Client: The target is a DUF1829 domain-containing protein, with this sequence: MKKTEIDTLIDSYFKWLKENTSSKIINDTWSEITTPYLDRHNDCLQIYAKKEGDKIILSDDGYIIDDLKTCGCYLDSPRRKEILNTTLRGFGVLLDDNQLIVKTLAENFPQKKHDLIQAMLAVNDLFYLSKPQVQNLFFDDVVAWFDKNDIRYVQKVKFSGKTGFDNMFDFSIPKSRKYSERLVQTITNPSKENSMNLVFKWIDTKDERPAESVLFAMLNDSEKAIASQVNEAFSNYGINVVPWSEKEKFVEKLAS

The starting minibinder is: METVRERFEEEFEERIEEDEEKFEENFENFTPEDILDFLYDRFLKALEELKDNGIKITEDDKDEFPYIFFKFFYKFLRRFYRRRRRRR

Here is the predicted structure of the unmutated complex.
Amino acid sequence: MKKTEIDTLIDSYFKWLKENTSSKIINDTWSEITTPYLDRHNDCLQIYAKKEGDKIILSDDGYIIDDLKTCGCYLDSPRRKEILNTTLRGFGVLLDDNQLIVKTLAENFPQKKHDLIQAMLAVNDLFYLSKPQVQNLFFDDVVAWFDKNDIRYVQKVKFSGKTGFDNMFDFSIPKSRKYSERLVQTITNPSKENSMNLVFKWIDTKDERPAESVLFAMLNDSEKAIASQVNEAFSNYGINVVPWSEKEKFVEKLAS
Amino acid sequence: METVRERFEEEFEERIEEDEEKFEENFENFTPEDILDFLYDRFLKALEELKDNGIKITEDDKDEFPYIFFKFFYKFLRRFYRRRRRRR
């Protein structure tokens, strides 16, 4: 490749960057900058800028850490805090009130903006600390507990929903003289995301099952309390919450 | 040539866009559950439209379409939380 060819390609990249970077005034204090950089959801990253004296403050408005929390990745253990702090220090980015922040002079804005974006992407990738291997262990704990308490179940049941799609649930407990069919789904790391996934499966399945069928969500609260938003979502859709720490209260309902 | 999945996604997006302005005007009053209900209803309507046009939906398609639903759901959910934070 000739040098003129690569220089032309580089120029086209800069043109693309300019065309795909935009700004918007938010209020008297803040401006929003939308970049073409994509997070793990394939959404464009946005950063926020304000003047503070002769400096410019750049912030993600807490987006990256809040997104991880929404998806069930909590960074509040000492080990995970150290990973987060090490990552941010590598880019010269500060953590303040859940926000990734950089303070810069106007002359350094291009480099510091780039540093903030890189830090946001690196922290976004910490999502993989919530890999599903822990889910498998919780499922096995539930099976062992079911067996210990003589709870009769069928594993990994599938039902067609209103969409015509198959919806899988971890367990089904057949109806008895006292109780209806009881579907059970286990969730190791309850989050808004996986809670709404279960809600979708339930609203798609519910009307296609016998009218008395019910759903239990067994939520692992061993390391972290169940968020009120998770409880509210399940309550709004008639999903019975069984916190793992309170499972003994439900033995009679499940074993009968 | 357009795949069944691409055609479904376009139909679903069109159904969303028809009502998106009204949804956005009331955004501050909506909950995540309202977002899910809004999208689920449009998902069902998009499936009906494909069936009404004689488009066959395979078992492989049925495995893929819920991922399309959740792509839009999490996009709306992130907009919801981002807007609330900025106004506060």

Consultant: All structures and binding effects discussed here are computed predictions, not laboratory measurements.

Client: What happens when the binder takes p.Lys51Arg/p.Glu59Gln/p.Arg86Phe?

Consultant: Predicted binding is stronger, and this mutant becomes the running best. In helix 2, Arg51 hydrogen-bonds to the backbone of target Thr163, where lysine had no lasting contact. In helix 3, Gln59 removes a negative charge near target Asp166. Phe86 gives up a hydrogen bond to target Tyr48 but lies against Ile26, Trp30 and Tyr48. Any of these could contribute.

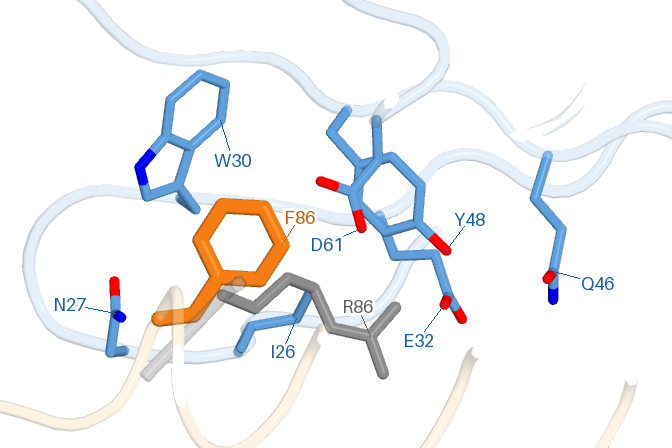
The p.Arg86Phe site near target Ile26, Trp30 and Tyr48, with the old side chain gray, the new one orange and target residues blue. These views use one predicted model apiece and draw its polar contacts as dashes; some don't hold up in repeat predictions, and the text doesn't count them.

Client: What about p.Tyr74Phe/p.Arg78Phe, both in helix 3?

Consultant: It underperforms in silico, so neither change is kept. Without its hydroxyl, binder residue 74 loses hydrogen bonds to target Glu193 and Asn197 and rests on Met196 instead. Arg78 lay against target Tyr63, whereas Phe78 finds no steady partner. Either loss might be responsible.

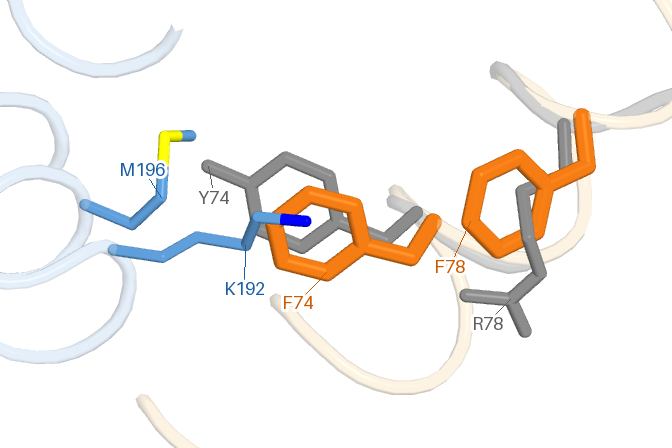
The p.Tyr74Phe/p.Arg78Phe sites near target Lys192 and Met196, with the old binder overlaid on the new pose.

Client: How does p.Leu36Tyr/p.Arg51Gln/p.Arg82Glu fare?

Consultant: It is a far poorer predicted binder, with no reliable placement on the target, and is dropped. Binder Leu36, in helix 2, touched target Met196, and Arg51 bonded to Thr163. Arg82 formed a salt bridge with target Glu32, so reversing that charge plausibly causes repulsion, though the other changes may also matter.

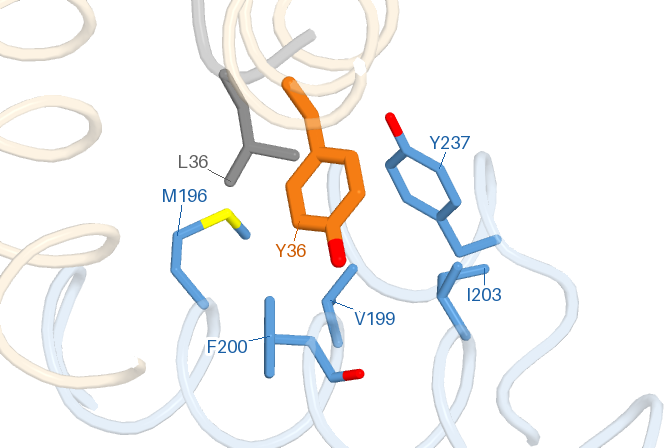
The p.Leu36Tyr site with target Met196, Val199, Phe200, Ile203 and Tyr237.

Client: And p.Leu36Asp/p.Lys71Glu?

Consultant: Predicted binding is much weaker than for the running best, and the docking is too uncertain to read. Aspartate puts a charge where leucine met the hydrophobic target Met196. Binder Lys71 only grazed target His41 and Asp43, but glutamate there could repel the latter. We keep neither.

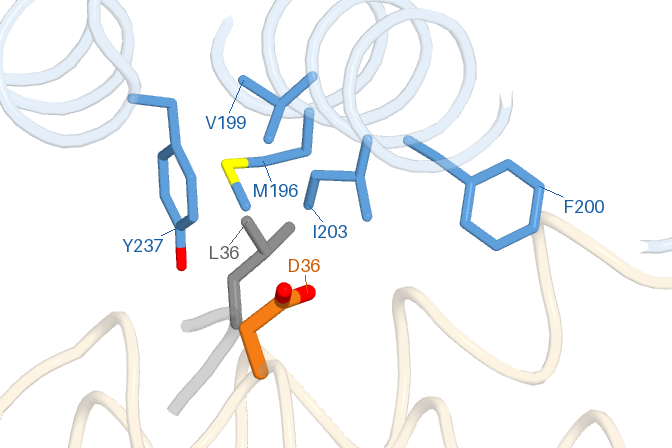
The p.Leu36Asp site with target Met196, Val199, Phe200, Ile203 and Tyr237.

Client: What does p.Phe43Trp/p.Leu47Phe/p.Arg88Ser do?

Consultant: This mutant underperforms badly in silico and is discarded. Binder Phe43 and Leu47, in helix 2, both sat against target Thr163 and Phe165, while the terminal Arg88 had no stable partner. Enlarging both neighbours may crowd that patch, but there is no trustworthy pose to check.

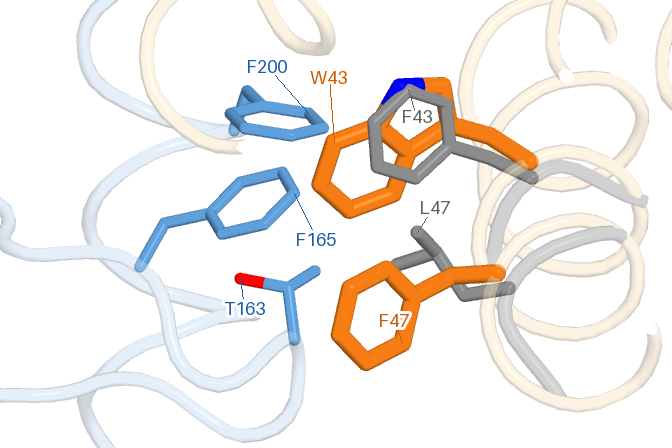
The p.Phe43Trp/p.Leu47Phe sites near target Thr163, Phe165 and Phe200, with the mutant overlaid on the earlier pose.

Client: Where does p.Leu36Phe/p.Pro66Gln/p.Tyr74Phe land?

Consultant: It is a far better predicted binder and takes over as the running best. Where Leu36 reached only target Met196, Phe36 also covers Val199, Phe200, Ile203 and Tyr237, a hydrophobic surface suited to a nonpolar ring. Binder residue 66 shifts from target Phe165 to Phe200, and removing proline may steady helix 3. Phe74 trades its hydrogen bonds for added packing on target Lys192 and Met196. The credit cannot be divided, but Phe74's presence here casts suspicion on p.Arg78Phe in the earlier pair.

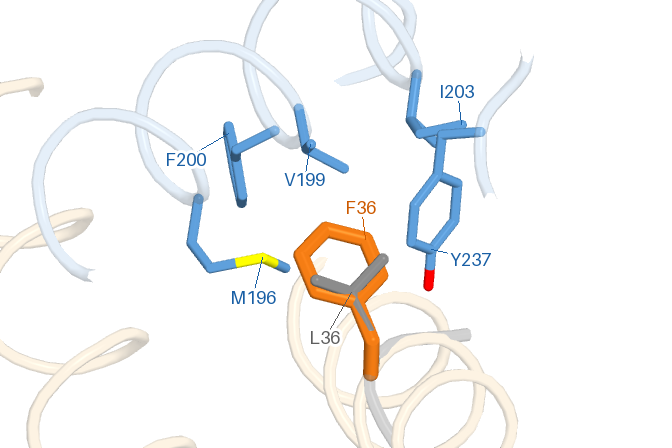
The p.Leu36Phe site with target Met196, Val199, Phe200, Ile203 and Tyr237.

Client: What comes of p.Gln59Met/p.Phe70Gly/p.Leu77Met, all in helix 3?

Consultant: Predicted binding weakens, so the running best stands. Binder Gln59 by now hydrogen-bonds to the backbone of target Gly164 and Asp166, which methionine's side chain cannot do. Phe70 covered target Met196, Asn197 and Phe200; glycine hardly reaches Met196 and may loosen the helix. Residue 77 has little contact either way.

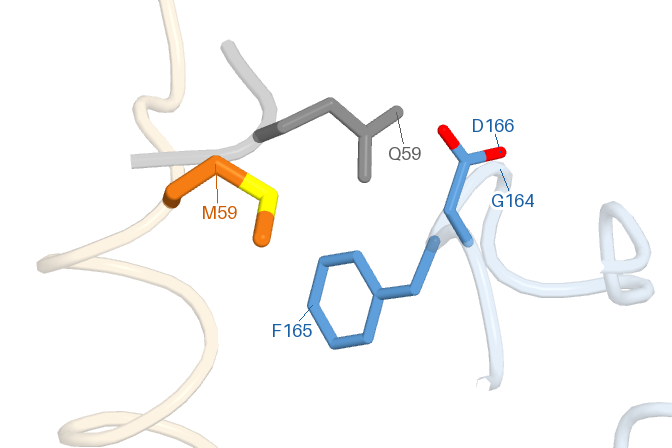
The p.Gln59Met site with target Gly164, Phe165 and Asp166.

Client: How about p.Leu44Tyr/p.Phe69Leu?

Consultant: It underperforms by a wide margin in silico and is set aside. The local contacts don't explain this: binder residue 44 still meets target Lys162 and Thr163, and residue 69 still meets Phe200. Elsewhere, binder Phe36 loses target Val199 and Tyr237, suggesting that the helices sit differently.

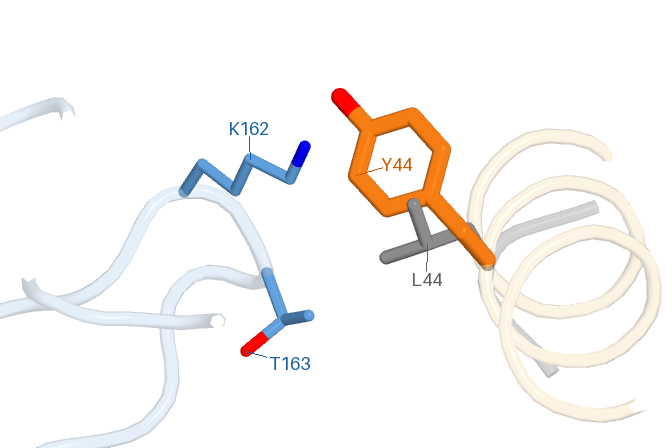
The p.Leu44Tyr site with target Lys162 and Thr163.

Client: What is the result for p.Leu47Lys/p.Asp61Glu?

Consultant: Predicted binding is far weaker, with no dependable pose, and both changes are dropped. Lysine brings a charge to where binder Leu47 nestled against target Thr163 and Phe165. That seems the likelier cause, since binder Asp61 only brushed Phe165 and glutamate keeps its charge.

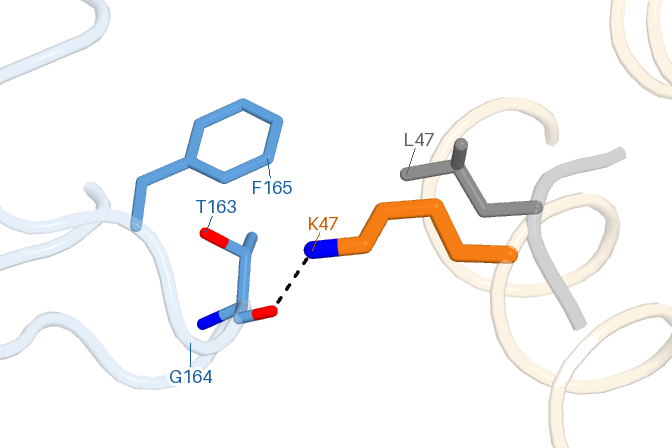
The p.Leu47Lys site with target Thr163, Gly164 and Phe165.

Client: And p.Leu47Tyr/p.Gln59Glu?

Consultant: This is a much poorer predicted binder, so we keep neither change. Binder Tyr47 gains a hydrogen bond to the backbone of target Thr163 but loses Phe165. Glu59 forfeits glutamine's backbone bonds and returns a negative charge to the vicinity of target Asp166. Both plausibly loosen the hold on this stretch.

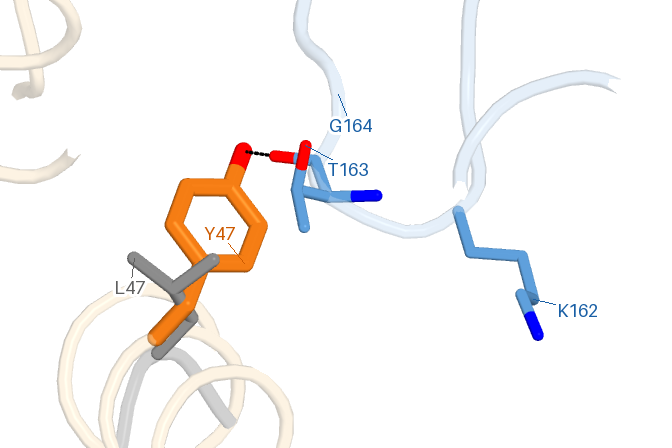
The p.Leu47Tyr site near target Lys162, Thr163 and Gly164, with the old binder overlaid on the new pose.

Client: What happens with p.Phe70Asn/p.Arg87Lys?

Consultant: Predicted binding is about the same, and the running best stays. Binder Asn70 replaces the ring's packing on target Met196, Asn197 and Phe200 with a hydrogen bond to Asn197, perhaps an even trade. Residue 87 only skims target Asn27 in either form.

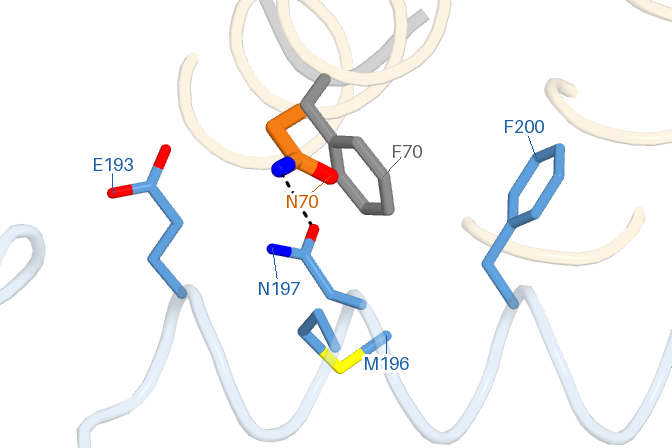
The p.Phe70Asn site with target Glu193, Met196, Asn197 and Phe200.

Client: How does p.Leu44Phe/p.Lys62Arg/p.Arg78Lys compare?

Consultant: It underperforms in silico and is not adopted. Binder Arg62 adds a hydrogen bond to target Asn167, and Lys78 keeps the salt bridge to Asp43 while adding bonds to Cys44 and Gln46. Phe44 retains leucine's partners, but binder Phe43 loses target Thr163 and Phe165. As with Tyr44, a ring here may disturb nearby packing, though neither appears alone.

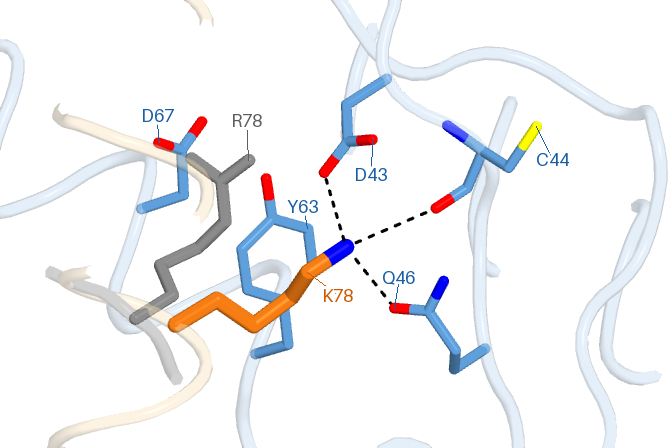
The p.Arg78Lys site with target Asp43, Cys44, Gln46 and Tyr63.

Client: What about p.Asp61Lys/p.Arg83Gln/p.Phe86Leu?

Consultant: It performs on a par in silico, so nothing is carried forward. Binder residue 61 remains marginal to target Phe165, and Gln83 removes a positive charge near target Lys24. Leu86 keeps target Trp30 but loses Ile26, Asn27, Tyr48 and Asp61. Either the effects cancel or these contacts matter little.

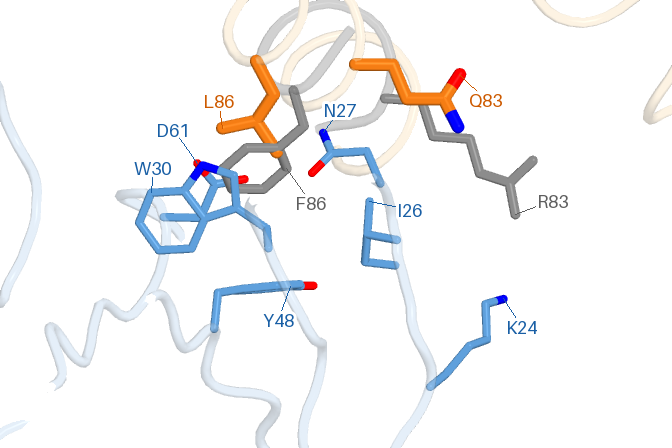
The p.Phe86Leu and p.Arg83Gln sites with target Lys24, Ile26, Trp30 and Tyr48.

Client: And p.Tyr67Ala/p.Phe70Asn/p.Phe86Arg?

Consultant: Predicted binding is essentially unchanged, leaving the running best in place. Binder Ala67 loses a hydrogen bond to the backbone of target His41, and Asn70 again bonds to Asn197. Arg86 abandons the patch around target Trp30 and scarcely touches Asp61. So Phe86 looks dispensable in this background, despite its broad contact.

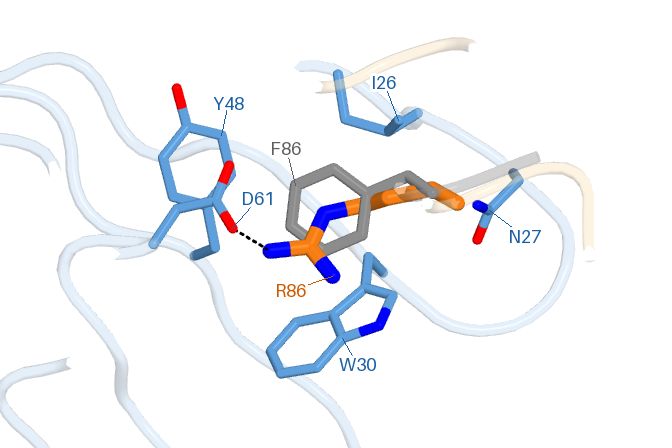
The p.Phe86Arg site with target Ile26, Trp30, Tyr48 and Asp61.

Client: What does p.Asp37Phe/p.Phe73Tyr give?

Consultant: It outperforms the running best in silico and replaces it. Binder Asp37, in helix 2, only grazed target Tyr237; Phe37 lies against both Tyr237 and Ile203, extending the hydrophobic contact beside Phe36. Residue 73 rests on target Met196 with either ring. The contacts point to Phe37, though the changes come together.

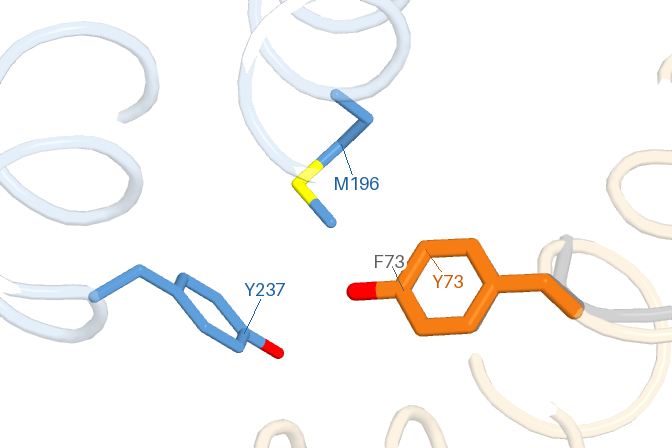
The p.Phe73Tyr site with target Met196 and Tyr237.

Client: Which design is best overall?

Consultant: That last mutant, a far better predicted binder than the start, with a confidently modelled interface. It carries p.Leu36Phe/p.Asp37Phe/p.Lys51Arg/p.Glu59Gln/p.Pro66Gln/p.Phe73Tyr/p.Tyr74Phe/p.Arg86Phe.

Its sequence is: METVRERFEEEFEERIEEDEEKFEENFENFTPEDIFFFLYDRFLKALEELRDNGIKITQDDKDEFQYIFFKFYFKFLRRFYRRRRFRR

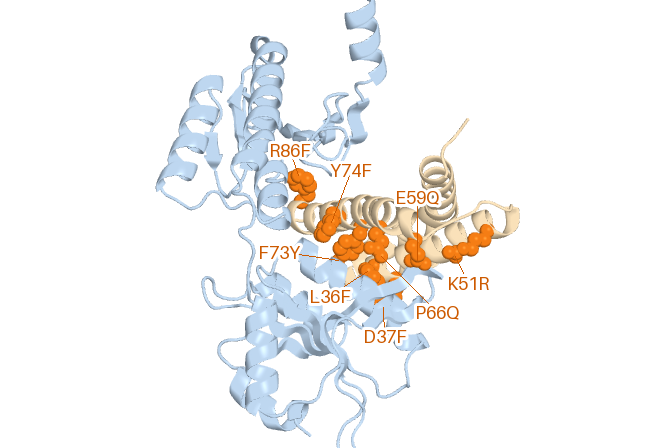
The whole final complex, with the target pale blue, the binder pale orange and side chains that differ from the start as orange spheres.

Client: So what does this target want from a binder?

Consultant: The predictions favor aromatic coverage of target Met196, Val199, Phe200, Ile203 and Tyr237, supplied by binder Phe36, Phe37, Tyr40, Phe69, Tyr73 and Phe74. Around target Thr163 and Phe165, they favor keeping binder Phe43, Leu44 and Leu47, with Arg51 and neutral Gln59 bonding to the target's backbone. Binder Arg78 and Arg82 suit the acidic surface around target Asp43 and Glu32. Binder positions 70 and 86 look more flexible, tolerating asparagine at 70 and leucine or arginine at 86.

Since the changes come in groups, the cautions are inferences. The predictions favor avoiding aspartate or tyrosine at binder position 36, rings at 44, rings or lysine at 47, and negative charge at 59, 71 or 82. Extra hydrogen bonds are not expected to help if they cost the hydrophobic packing around target Phe165.